User: The target is the MSP domain of human motile sperm domain-containing protein 2.

Target sequence: LLHISPAEELYFGSTESGEKKTLIVLTNVTKNIVAFKVRTTAPEKYRVKPSNSSCDPGASVDIVVSPHGGLTVSAQDRFLIMAAEMEQSSGTGPAELTQFWKEVPRNKVMEHRLRCHTV

Starting binder: SELERIAKKIIKVFEKGENAYEEEKAMEEFYDLVKLKYKLQKELKNNKKLSKKEKKKIRKKIKLLKRLIREIVPYISMPQ

Co-folded model of the target and the binder:
């Protein structure tokens, strides 16, 4: 459904500006639009952007994850990516995504979990 | 209080789950609460001109923000 990079662990590296962040890259390998949501066990620790969106067929979306205010990444923190195909290529405005998530059968939702690598 | 009203609004958005715009807006409001808590913690630590009375008020506000953030987290966090 989606190719997800990294596959298992997030590595938080400093940018040239000294900010810690990491990137999750989602690639839609289907012929349909894929709706996705990103959740974490510690939403008070991490900014996730975007956290509720869609990915066009064959496209990739970059999700930026960064700890707030220099907080320490814990090996116990987890991220969940929930994704499902939108089988009718209808519009993907926010109202359509909301309705889609209300109606999608649970067995059609892919879940992928990522750990956090720590020293 | 105003912070309590904001927290209840955020919780209601995620309980209903009816509008992706409202969910993204609520996440921004949640991040604002987190930022305010850290700003106040920094001020308490760094501002040497604060009186004991002012420090007590800031500590009470930080305690309130910690409680509200803890109440919101289950509605927006990863399901099990």
């Amino acid at each position: 459904l989606l190719h997800i990079s990294p596959a298992e662990e997030l590595y938080f590296g400093s940018t040239e500006s000294g900010e810690k962040k990491t990137l999750i890259v989602l690639t839609n390998v289907t012929k349909n639009i894929v709706a996705f949501k990103v959740r974490t066990t510690a939403p008070e620790k991490y900014r996730v952007k975007p956290s509720n969106s869609s990915c066009d067929p064959g496209a990739s979306v970059d999700i930026v994850v960064s700890p707030h205010g220099g907080l320490t990444v814990s090996a116990q923190d987890r991220f969940l990516i929930m994704a499902a195909e939108m089988e009718q290529s209808s519009g993907t405005g926010p109202a359509e995504l909301t309705q889609f998530w209300k109606e999608v059968p649970r067995n059609k939702v892919m879940e992928h979990r990522l750990r956090c690598h720590t020293v | 209080s105003e912070l309590e009203r904001i927290a209840k609004k955020i919780i209601k958005v995620f309980e209903k789950g009816e509008n992706a715009y409202e969910e993204e807006k609520a996440m921004e409001e949640f991040y604002d609460l987190v930022k305010l808590k850290y700003k106040l913690q920094k001020e308490l630590k760094n501002n040497k001109k604060l009186s004991k009375k002012e420090k007590k008020k800031i500590r009470k506000k930080i305690k309130l923000l910690k409680r509200l953030i803890r109440e919101i987290v289950p509605y927006i966090s990863m399901p099990q």

All structures and effects on binding here are a prediction model's presumably reasonable guesses, not measurements.

What do the binder replacements E18D, N19D, V73S and M78P do in the first round?

Model: They are probably inferior by the score, so the starting binder remains the parent sequence, the best design so far. Originally, V73 in helix 3 rests on target P43 and E44, while loop residue M78 makes a backbone hydrogen bond with target T40. The variant cannot be placed reliably. Proline lacks a backbone NH and might disrupt that bond, but its effect is not isolated.

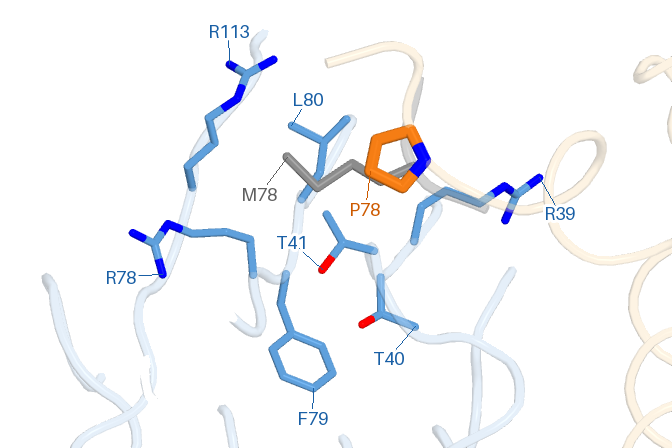
Binder M78P, with the old side chain gray and the new one orange, near target R39, T40 and L80 in blue. In every panel, a dashed line is a polar contact in that particular model; the text counts only contacts that most of the models share.

User: What about E23Q in helix 2?

Model: It comes out level in the prediction and is not kept. Glutamate and glutamine both hydrogen-bond to target N52, so the charge seems dispensable in this setting.

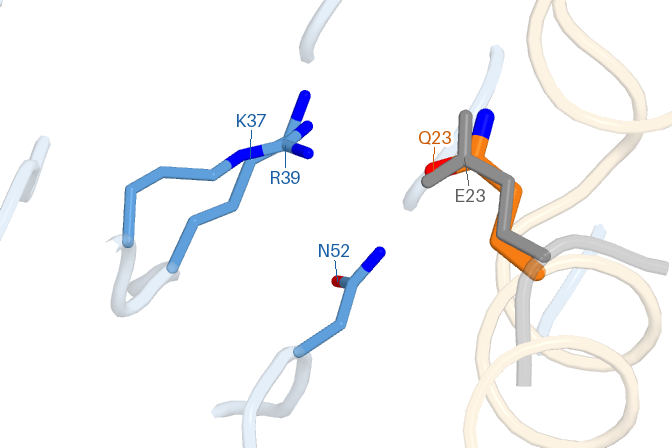
Binder E23Q beside target K37, R39 and N52.

User: And E18S, in the loop before that helix?

Model: The score is essentially unchanged, and E18 stays. Glutamate only grazes target T98 and K102, while serine forms a backbone hydrogen bond to T98 without evident benefit.

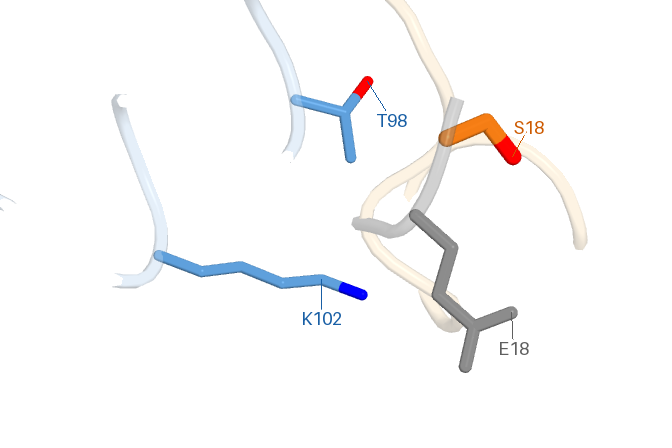
Binder E18S with target T98 and K102.

User: How do G17E, Y21D, I69V and M78W fare?

Model: They tie with the parent sequence, which stands. Tryptophan preserves the backbone bond to target T40 and reaches target R113, while aspartate retains tyrosine's contact with target P94. Binder positions 17 and 69 remain peripheral.

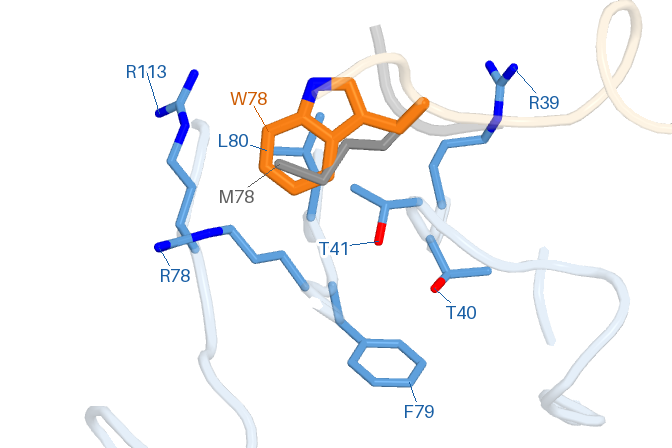
Binder M78W near target T40, L80 and R113.

User: What if M78W comes with V73S, I76F and S77A?

Model: That combination comes out behind in the prediction. Binder V73, I76 and S77 all sit against target P43 beforehand, and no dependable arrangement emerges afterward. Since tryptophan is tolerated in the previous round, disturbing this cluster is the likelier cause.

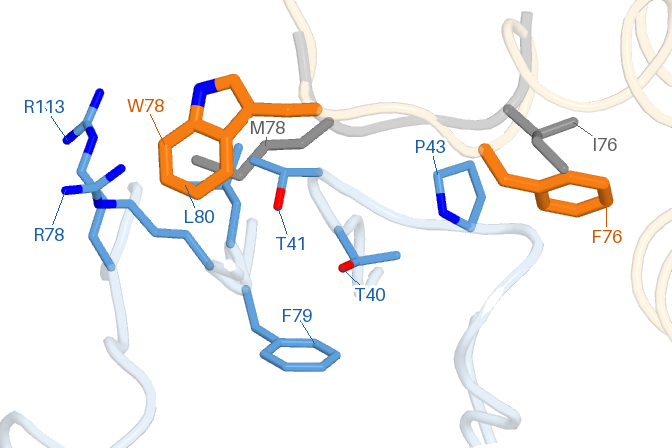
Binder M78W and I76F near target T40, P43 and L80.

User: What does M78I do alone?

Model: It scores about the same, so methionine stays. Isoleucine covers the same target residues, R39 to T41 and R78 to L80, and keeps the backbone bond. This surface appears to accept different hydrophobic shapes.

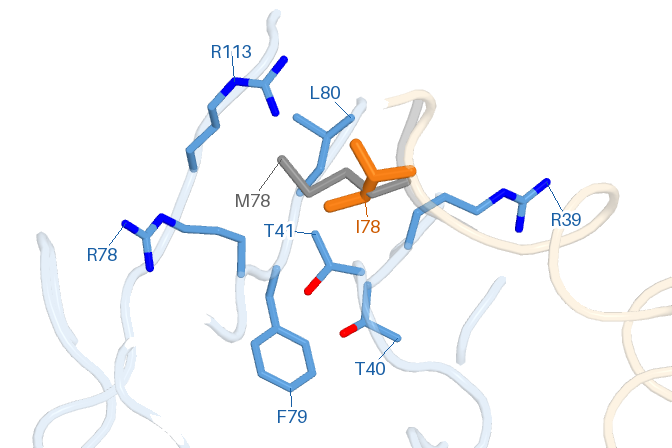
Binder M78I with target R39 to T41 and R78 to L80.

User: And I76T, at the end of helix 3?

Model: This replacement is inferior by the score. Isoleucine leans on target P43, whereas the threonine variant has no trustworthy placement. A small, polar side chain is presumably a poor partner for the nonpolar proline ring.

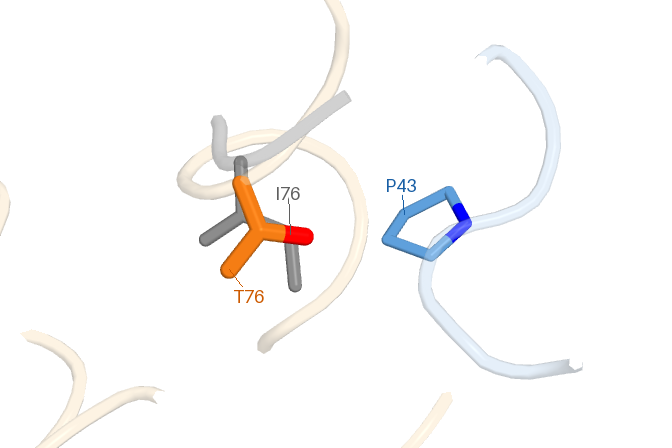
Binder I76T beside target P43.

User: What happens with G17Q, A20E, I76V and S77A?

Model: The design comes out ahead in the prediction and becomes the parent sequence. Early in helix 2, E20 keeps alanine's backbone bond to target T98, adding a salt bridge to target K37 and packing against T98 and W101. Binder V76 and A77 offer nonpolar surfaces to target P43, while Q17 has no consistent partner. No single replacement can take the credit.

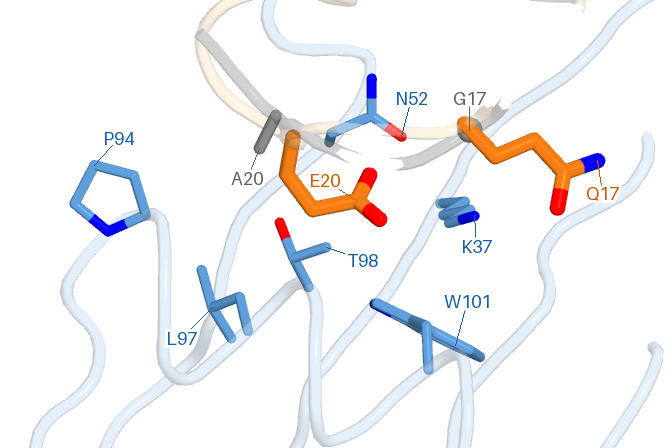
Binder A20E and G17Q near target K37, T98 and W101.

User: How does E20T compare with that?

Model: The two are even by the score, and E20 is retained. Threonine still touches target T98 but loses the salt bridge. Binder N19 picks up contacts with target K37, N52 and T98, which may compensate.

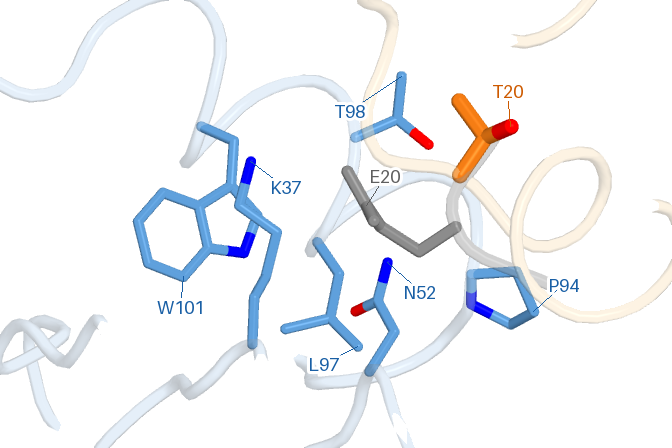
Binder E20T with target K37, N52 and T98.

User: What about E18N, E28Y, Y31F and Y38H?

Model: Together they fall behind in the prediction. Along helix 2, position 28 loses salt bridges to target R47 and K49. Phenylalanine at 31, lacking tyrosine's hydroxyl, loses the hydrogen bond to the backbone of target V48, and position 38 leaves target H68 and L71. Binder N18 stays marginal. The lost polar bonds are plausible causes, though untested separately.

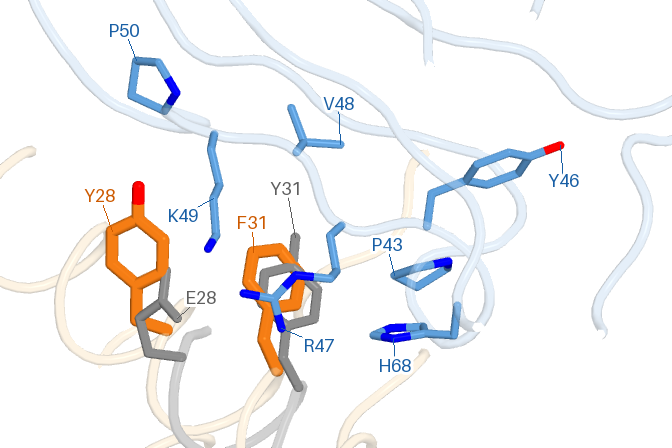
Binder Y31F and E28Y beside target R47, V48 and K49.

User: What is the effect of E20Y?

Model: It makes no real difference to the score and is not adopted. Tyrosine trades glutamate's contacts for target A35, N52, S53, S54 and L97, hydrogen-bonding to S54. Position 20 seems able to use quite different chemistries.

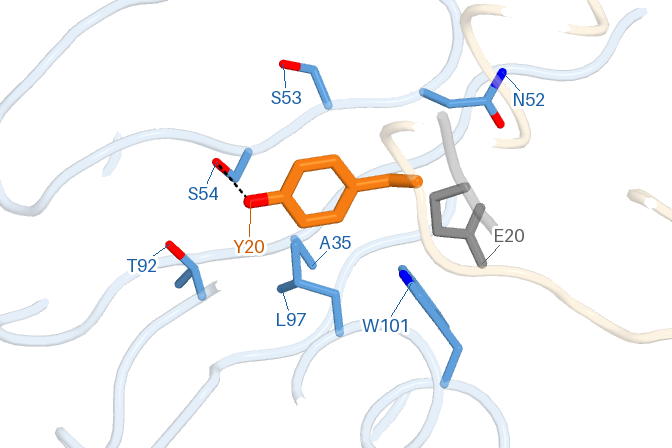
Binder E20Y near target A35, S54 and L97.

User: And I69H in helix 3?

Model: Histidine is inferior by the score. Isoleucine only brushes target E44, and histidine finds no lasting contact. Binder E23 also loses a salt bridge to target R39, but the contacts do not clearly explain the result.

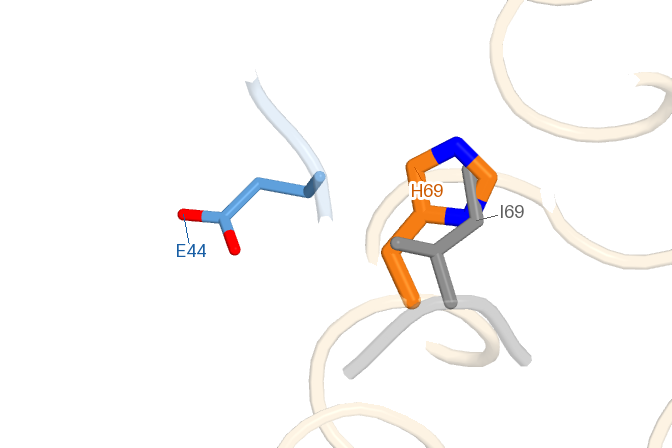
Binder I69H beside target E44.

User: What does E23Q do in the current parent sequence?

Model: This time it comes out far ahead in the prediction and is carried forward. The salt bridge to target R39 becomes a hydrogen bond, and glutamine lies against target N52. Binder N19 gains a backbone bond to target T98, while binder E20 leaves target K37 for S53. As the same replacement is neutral earlier, context matters. Perhaps, with E20 now one turn away, removing a charge eases repulsion within the binder.

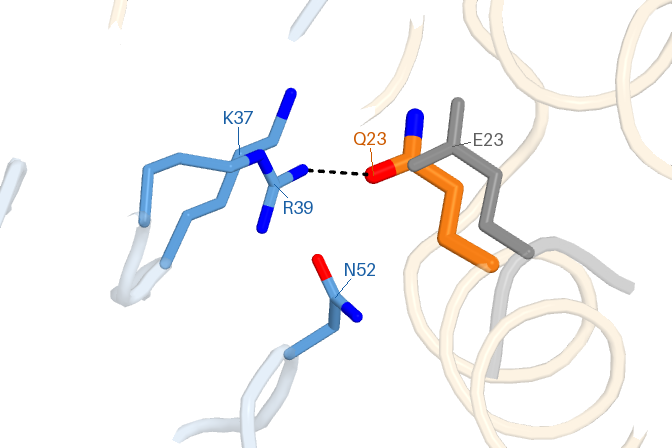
Binder E23Q with target K37, R39 and N52.

User: How about E20A, V34P, V73K and M78W?

Model: By the score, this set is far inferior. Binder K73 gains a salt bridge to target E44, and A20 shifts to target P94 and T98, but Q23 loses its hold on target R39 and N52. Binder P34 and W78 keep their predecessors' partners. Proline may destabilize helix 2, although this round cannot single it out.

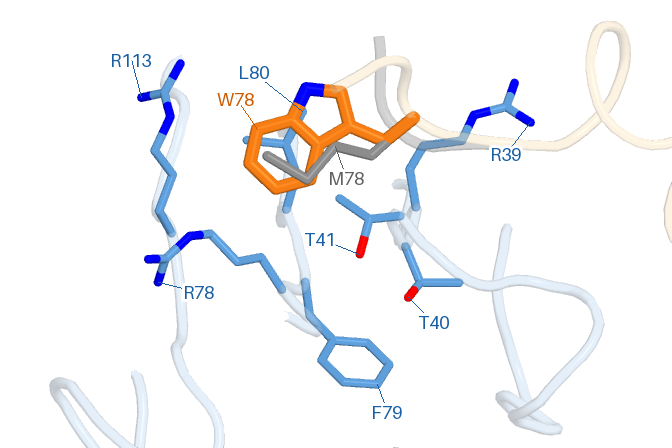
Binder M78W near target R39, F79 and R113.

User: And E20A, Q23E, Y31N and V76F?

Model: They land far behind in the prediction. The shorter N31 still meets target R47 and H68 but no longer bonds to V48, and binder position 23 loses its bond to target R39. Those losses may outweigh the new contacts of A20 with target L97 and of F76 with target R39.

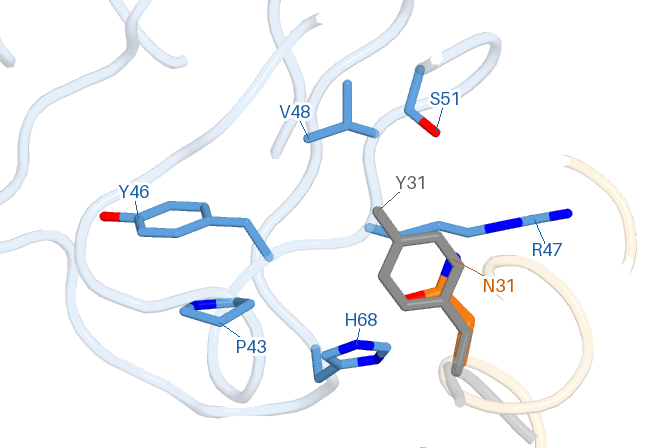
Binder Y31N beside target R47, V48 and H68.

User: What does Y38I do in helix 2?

Model: It is superior by the score and joins the parent sequence. Tyrosine contacts target H68 and L71, whereas isoleucine contacts only H68. A compact hydrophobic side chain may fit more comfortably, but the contacts alone do not account for the gain.

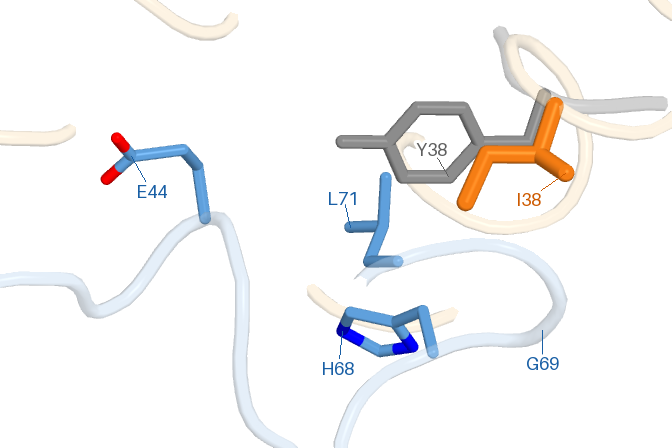
Binder Y38I near target H68, G69 and L71.

User: What about Q23E alone?

Model: It comes out behind in the prediction, so glutamine stays. Glutamate still touches target N52 and replaces the hydrogen bond to target R39 with salt bridges to K37 and R39. These may not repay the cost of partly burying a charge near binder E20 and E24.

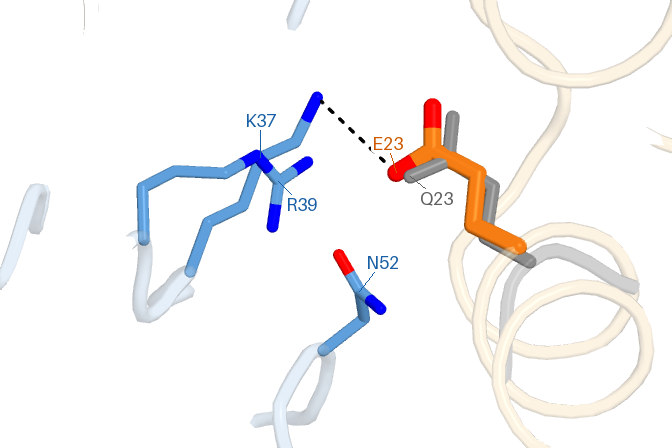
Binder Q23E with target K37, R39 and N52.

User: Which design is best overall?

Model: The one carrying G17Q, A20E, E23Q, Y38I, I76V and S77A. It is far superior to the start by the score, and its interface is predicted with confidence.

Final binder: SELERIAKKIIKVFEKQENEYEQEKAMEEFYDLVKLKIKLQKELKNNKKLSKKEKKKIRKKIKLLKRLIREIVPYVAMPQ

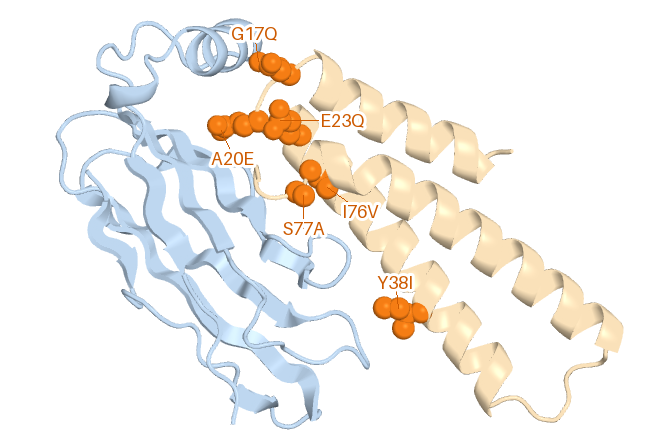
The final complex, with the target pale blue, the binder pale orange and side chains that differ from the start as orange spheres.

User: What does this target want from a binder?

Model: The predictions favor nonpolar side chains around target P43, supplied by binder F30, V73, V76 and A77. Binder position 78 pairs its backbone with target T40 and accepts methionine or isoleucine about equally.

Along helix 2, they favor neutral glutamine at 23 facing target R39 and N52, at least in the later designs, and isoleucine over tyrosine at 38 against target H68. The best design also keeps E24 bonded to target S51 and N52, E28 paired with target R47 and K49, and Y31 bonded to target V48, though none is tested alone. Position 20 is permissive, taking glutamate, threonine or tyrosine.

The predictions argue against threonine at 76 and histidine at 69. With less certainty, since they appear only in combinations, they also discourage proline at 34 or 78, polar residues at 73, and replacing E28 or Y31. An added salt bridge is no guarantee of stronger predicted binding.